Mutating a minibinder against FtsK

The target is the DNA translocase FtsK from Aquabacterium.

Target sequence: MTHQDPQCPPVKAPATAHTGALLQRATIVVLAHRKASISLIQRHLRIGYSTALRLMDAMAHDNIVSRDIKDDGFRTILLSDSDQCDMVLKLQAERNDDSRDPSSSS

Starting binder, 81 residues: SEIIARFQSRLGDEVMEIGSDEELDKINAIQVKFVRKAEREGILTGLEAFKEWAREAGLSERVLRLILRITDEFIEEVRSQ

Structure prediction before any mutation:
Amino acid sequence: MTHQDPQCPPVKAPATAHTGALLQRATIVVLAHRKASISLIQRHLRIGYSTALRLMDAMAHDNIVSRDIKDDGFRTILLSDSDQCDMVLKLQAERNDDSRDPSSSS
Amino acid sequence: SEIIARFQSRLGDEVMEIGSDEELDKINAIQVKFVRKAEREGILTGLEAFKEWAREAGLSERVLRLILRITDEFIEEVRSQ
Repeated sequence: MTHQDPQCPPVKAPATAHTGALLQRATIVVLAHRKASISLIQRHLRIGYSTALRLMDAMAHDNIVSRDIKDDGFRTILLSDSDQCDMVLKLQAERNDDSRDPSSSS
Repeated sequence: SEIIARFQSRLGDEVMEIGSDEELDKINAIQVKFVRKAEREGILTGLEAFKEWAREAGLSERVLRLILRITDEFIEEVRSQ
């Protein structure tokens, strides 16, 4: 079932040292703001340019954002609006569960 | 290339210390044009074009001076190789 929901909940990403957790946080930031911007990731996650670029490239490898970067410096988000919202909620739930002894890899 | 990656990282990190969010977005946009130009026409040509684009981007004087200084350092590094 496809949903168009511009009221995706706002996201606040906690500081985490893990690379996988960083990718989840960067993905949440990009999708919740509907803006695939290196500077957005840098500011929200308080990380350097090279780390933010690697996270953006990882999102591109996972087909979340385009490899091509538009003239304004933003990539195109490849998910529908409803899929963006669904992914944000899923990732937020997974992050909250990581503080409890889960069996899955993050 | 390694030189391109070091240049981009140096810019992004140093501009983040003194630049606004809007200025960071402008810098990221011209970094995209820089990479395309450098890959098509060579690193020196790309770095010279980057300086021109930076002058036209509407950046504060402080951010522009930082960027031009960093870019000139990389031009000198490439020419010395």

All structures and binding outcomes here are computed, not measured.

The first trial is Ser9Ala, in the binder's first helix. Summary for Ser9Ala: a predicted neutral change. Serine and alanine both only graze the target's Tyr49 and Ser50, so the hydroxyl seems to contribute little here. Binder Ala29 loses its contact with target Asp72 at no apparent cost. The starting design stays.

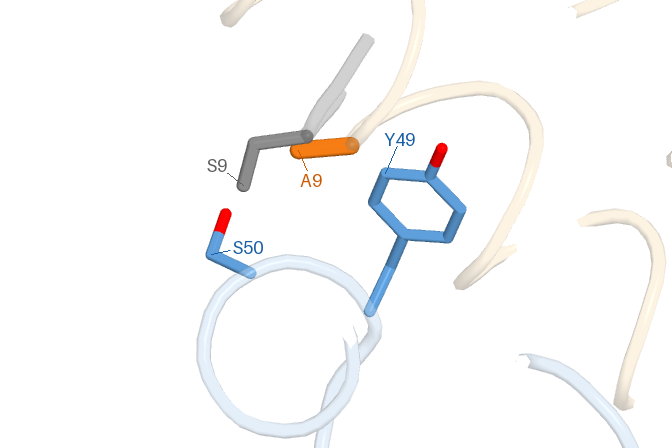
Ser9Ala beside target Tyr49 and Ser50, with the old side chain in gray, the new one in orange and target residues in blue. Only one of the repeated predictions is pictured each time, with dashes for its possible hydrogen bonds; the discussion ignores those that don't recur across predictions.

Next is Asp13Glu, in the same helix. Outcome of Asp13Glu: it is predicted to greatly destabilize the complex. Aspartate hydrogen-bonds to the backbone of target Tyr49, while the glutamate variant has no reliable docked structure. The charge is unchanged, which suggests that the extra carbon puts the carboxylate in the wrong place.

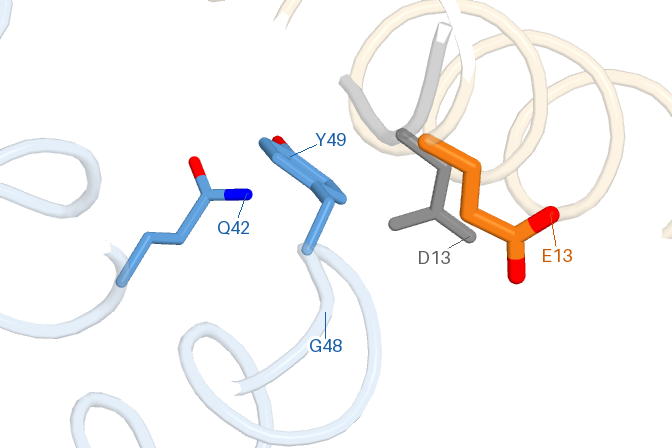
Asp13Glu laid onto the earlier design's pose, with target Gln42, Gly48 and Tyr49.

Ser9Ala paired with Gly12Lys is likely a large setback. Binder Gly12 lies lightly against the target's Gln42 and Tyr49, and the double mutant cannot be placed with confidence. Since Ser9Ala alone is harmless, suspicion falls on the lysine, which may not fit where glycine lets the helix approach closely.

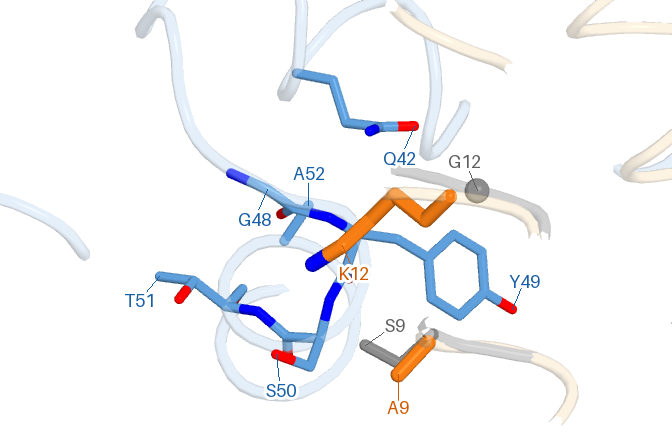
Gly12Lys and Ser9Ala laid onto the earlier design's pose, with target Gln42, Tyr49 and Ser50.

Asp21Asn and Asp25Thr come together in the binder's second helix. Summary for the pair: a large predicted setback. Asp21 forms a salt bridge with target Arg43. Asp25 forms one with target Lys35, hydrogen-bonds to Ser37 and Ser39, and rests against Phe74. With both acids neutralized, no convincing complex emerges. Lost charge pairing is a plausible cause, though neither mutation can be blamed individually.

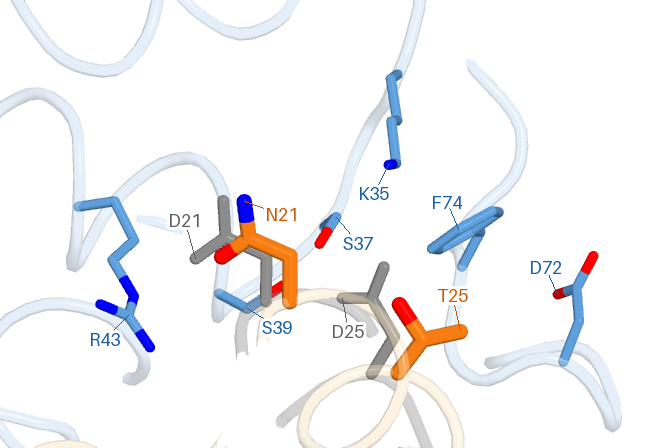
Asp21Asn and Asp25Thr laid onto the earlier design's pose, with target Lys35, Ser37, Ser39, Arg43 and Phe74.

Outcome of Gly12Lys with Asp25Ser: the complex is predicted to be far less stable. Again the binder finds no dependable position. Serine cannot replace the salt bridge to target Lys35, but Gly12Lys is already suspect, so this trial says little about binder position 25 alone.

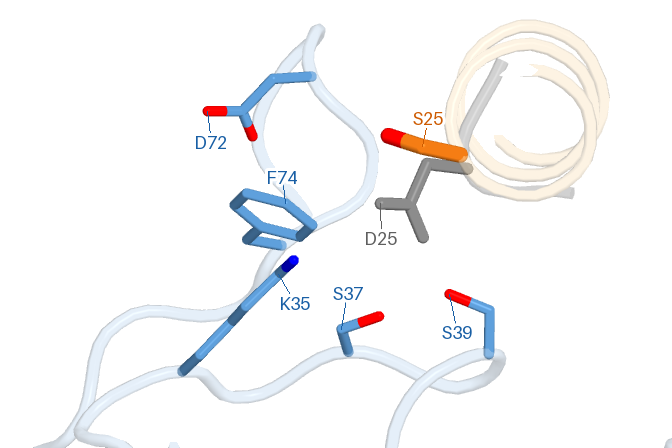
Asp25Ser laid onto the earlier design's pose, with target Lys35, Ser37, Ser39 and Phe74.

Met16Val, in the first helix, is likely an improvement. Valine keeps methionine's packing against the target's Gln42 and Arg43, and its backbone now hydrogen-bonds to Arg43. The backbone of binder Gly12 also gains a bond to Gln42, while Ala29 slips off target Asp72. The shorter side chain may let the helix settle closer. This becomes the best design so far, and Val16 is carried forward.

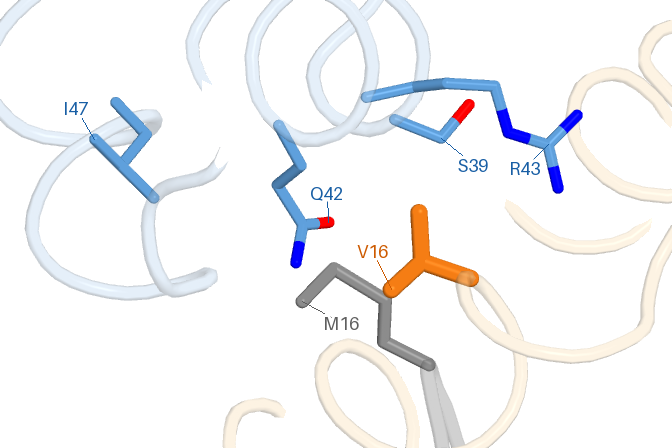
Met16Val with target Ser39, Gln42, Arg43 and Ile47.

Summary for Arg36Glu, in the second helix: a predicted neutral change. Arginine hydrogen-bonds to the backbone of target Ile69, whereas glutamate makes no lasting contact. That bond appears dispensable, since even reversing the charge matters little. Arg36 stays.

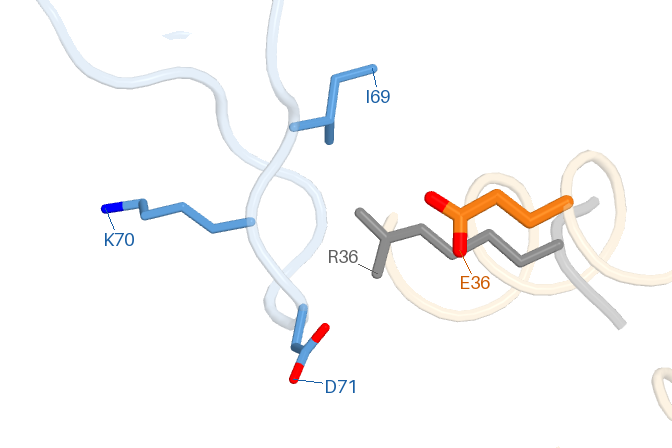
Arg36Glu with target Ile69, Lys70 and Asp71.

Outcome of Leu24Ile, also in the second helix: predicted stability is about the same. Leucine lies against the target's Ser39 and Arg43. Isoleucine keeps only Ser39, while binder Ala29 regains target Asp72. Either medium-sized hydrophobic side chain seems to serve, and leucine is retained.

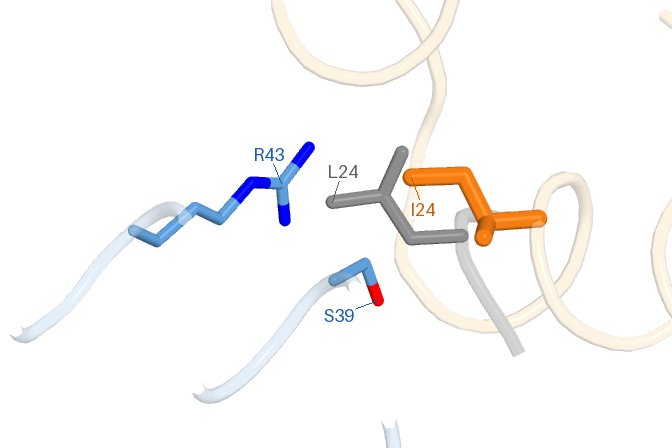
Leu24Ile with target Ser39 and Arg43.

Val15Ala is likely a wash. Neither side chain at this first-helix position has a steady contact with the target, which may explain the indifference. Nearby, target Gln42 trades its hydrogen bond with binder Gly12 for one with Asp13. The mutation is not kept.

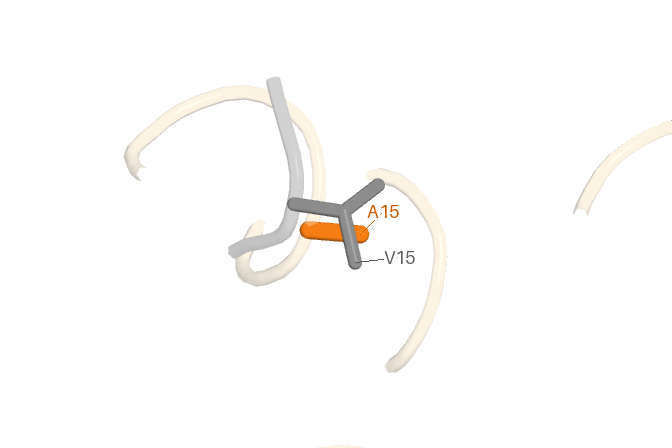
Val15Ala, with no target residue close enough to be drawn.

Summary for Gly19Val, in the loop between the binder's first two helices: a large predicted setback. The backbone hydrogen bond to target Arg43 survives, although binder Gly12 loses its bond to Gln42. Those contacts hardly explain so large a drop. Glycine can adopt backbone angles that are difficult for valine, so the loop may be strained.

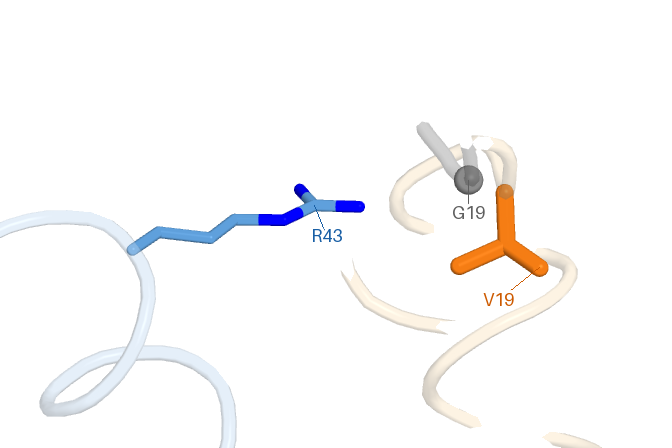
Gly19Val with target Arg43.

Outcome of Leu24Phe with Asn28Tyr: a sharp predicted loss of stability. Binder Asn28, a turn along the helix from Leu24, hydrogen-bonds to the backbone of target Gly73 and leans on Phe74. With both rings installed, there is no trustworthy pose. Crowding is a reasonable guess, but either ring or both could be responsible.

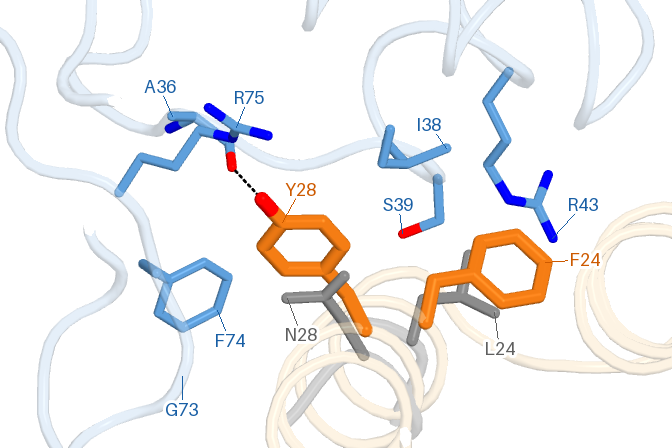
Leu24Phe and Asn28Tyr, with target Ile38, Ser39, Arg43, Gly73 and Phe74.

Leu24Glu is likely a major setback. Glutamate still touches target Ser39, adds a hydrogen bond to it and forms a salt bridge with Arg43. However, the binder shifts, and its Gly12 loses the bond to target Gln42. Burying a charge where leucine and isoleucine sit comfortably may cost more than the new polar contacts repay.

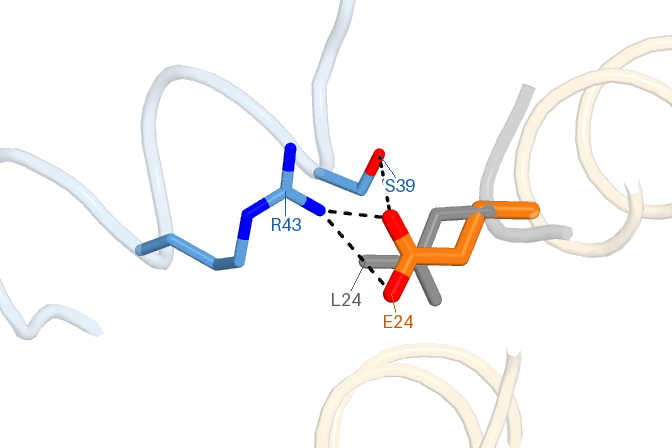
Leu24Glu with target Ser39 and Arg43.

Summary for Arg36Tyr: a large predicted setback. The binder docks differently, with tyrosine against target Asp81 instead of arginine bonding to the Ile69 backbone. Glutamate gives up that bond without harm, so the trouble probably comes from the ring itself, which may favor another arrangement.

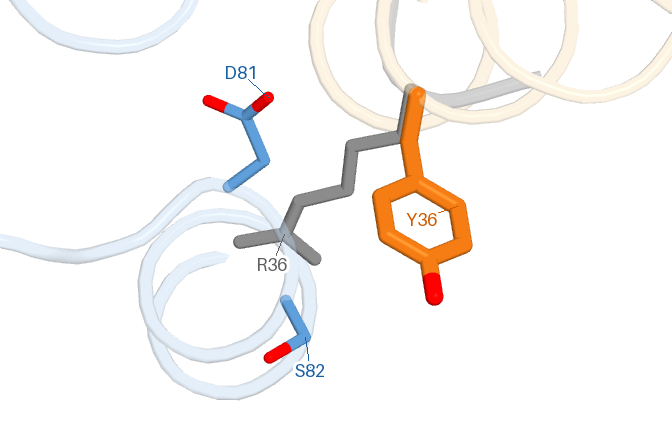
Arg36Tyr with the old binder laid onto the new pose, near target Asp81 and Ser82.

Outcome of Val16Ile: the modelled complex is about as stable as before. Isoleucine preserves the packing on the target's Gln42 and Arg43 and the backbone bond to Arg43, and it also reaches Ser39. There seems to be room for an extra methyl group but no reward for it, so valine stays.

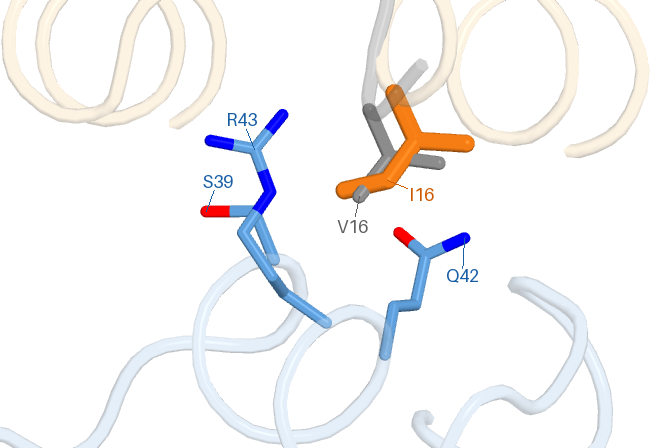
Val16Ile with target Ser39, Gln42 and Arg43.

Asn28Thr is likely a severe setback. In place of a complex where asparagine meets the target's Gly73 and Phe74, the prediction offers no settled pose. Threonine branches close to the backbone and may be too short to put its polar group within reach of the target.

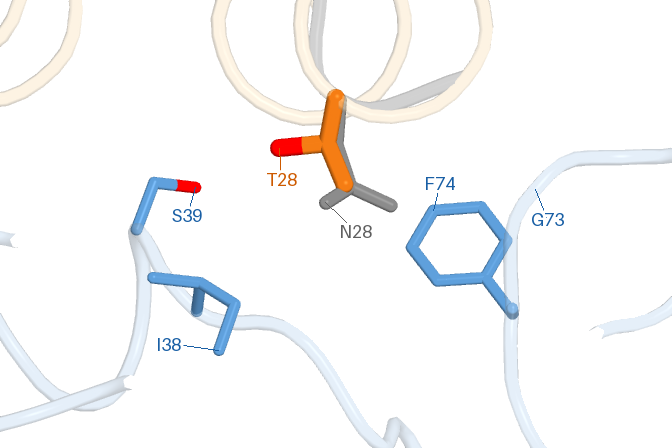
Asn28Thr laid onto the earlier design's pose, with target Ile38, Ser39, Gly73 and Phe74.

Summary for Asn28Glu: a predicted improvement. Glutamate gives up the bond to target Gly73 but stays against Phe74 and also packs on Ser37 and Ile38. It hydrogen-bonds to Ser37 and Ser39 and to the backbone of Ile38 and Ser39, while binder Asp13 gains a bond to target Gln42. The target's Ile38 and Ser39 begin a helix, where exposed backbone NH groups welcome a negative charge, and glutamate appears long enough to reach them. Glu28 joins Val16 in the best design so far.

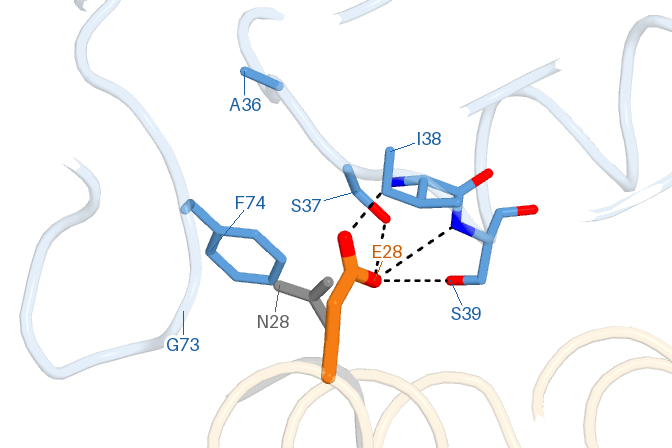
Asn28Glu with target Ser37, Ile38, Ser39, Gly73 and Phe74.

Outcome of Gln8Tyr with Asp25Ile: the complex is predicted to be much less stable. In the first helix, tyrosine lies against target Tyr49 just as glutamine does. Isoleucine replaces the salt bridge to target Lys35 with packing on Lys35 and Leu40, and keeps Phe74. Binder Ser9, Val16 and Asp21 gain packing too, while Val32 loses target Ile69. The missing salt bridge may outweigh the added contact, but the mutations are not tested separately.

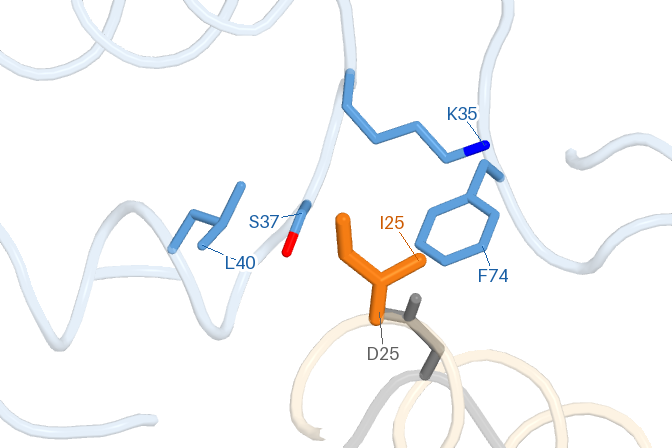
Asp25Ile with target Lys35, Ser37, Leu40 and Phe74.

Val16Pro is likely a large setback. Proline loses valine's hold on the target's Gln42 and Arg43, and the hydrogen bonds from binder Asp13 to Gln42 and Gly19 to Arg43 go too. A salt bridge between binder Arg36 and target Asp71 does not compensate. Proline lacks the backbone NH that a helix needs, so it probably distorts this whole stretch.

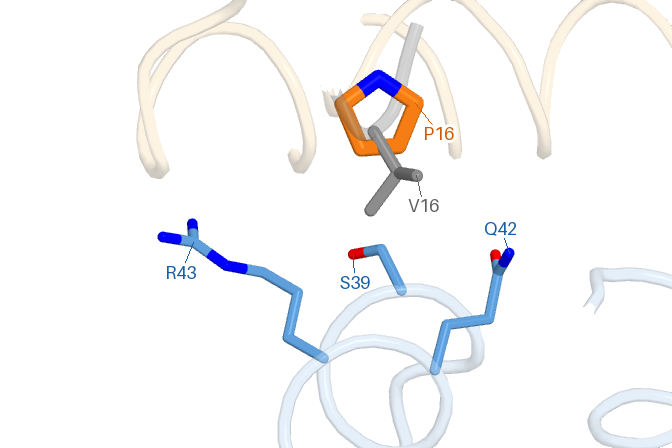
Val16Pro with target Ser39, Gln42 and Arg43.

Summary for Gln8Met with Val32Ala: a predicted improvement. Methionine takes over glutamine's place against target Tyr49. In the second helix, alanine only brushes the target's Ile69 and Gly73, where valine packs against them, and binder Arg36 loses its bond to Ile69. Methionine may suit the aromatic ring better, or alanine may ease a tight fit, but the contacts do not settle it. Both mutations are kept.

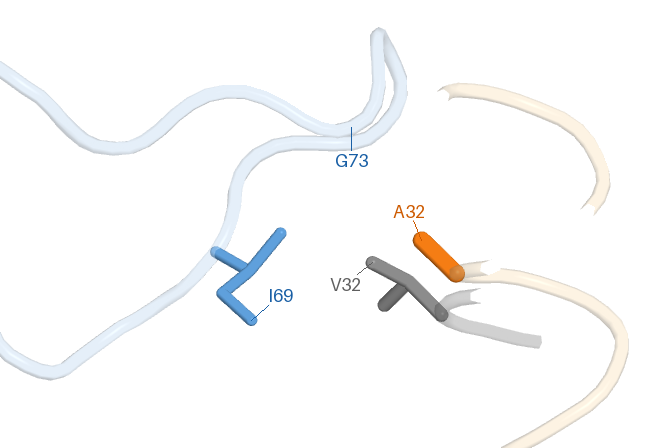
Val32Ala with target Ile69 and Gly73.

The best design overall carries Gln8Met, Met16Val, Asn28Glu and Val32Ala. It is predicted to bind far better than the start, with a confidently modelled interface.

Final binder: SEIIARFMSRLGDEVVEIGSDEELDKIEAIQAKFVRKAEREGILTGLEAFKEWAREAGLSERVLRLILRITDEFIEEVRSQ

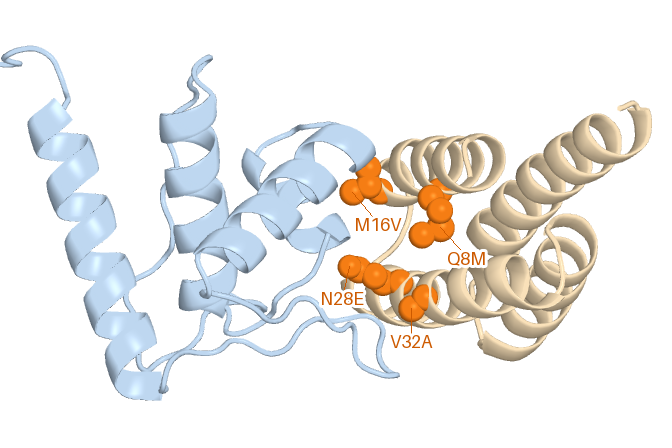
The whole final complex, with the target in pale blue, the binder in pale orange and side chains that differ from the start as orange spheres.

Against this target, the predictions favor precisely placed acids on the binder. Glu28 meets the target's Ser37, Ile38 and Ser39, and the shorter Asp13 meets Gln42 and the Tyr49 backbone. Asp21 and Asp25 pair with target Arg43 and Lys35 and look worth keeping, although they are only ever changed alongside another mutation.

Between these, the predictions favor modest hydrophobic side chains: valine or isoleucine at binder position 16, against target Gln42, and leucine or isoleucine at 24, against Ser39. Glycine suits positions 12 and 19, where the binder's backbone bonds to target Gln42 and Arg43. Met8 on target Tyr49 and a small Ala32 are favored as a pair, while positions 9 and 15 tolerate alanine.

The predictions argue against lengthening the binder's Asp13, adding bulk at its two interface glycines, or placing proline at 16, glutamate at 24, threonine at 28 or tyrosine at 36. They also disfavor aromatic rings at 24 and 28 together.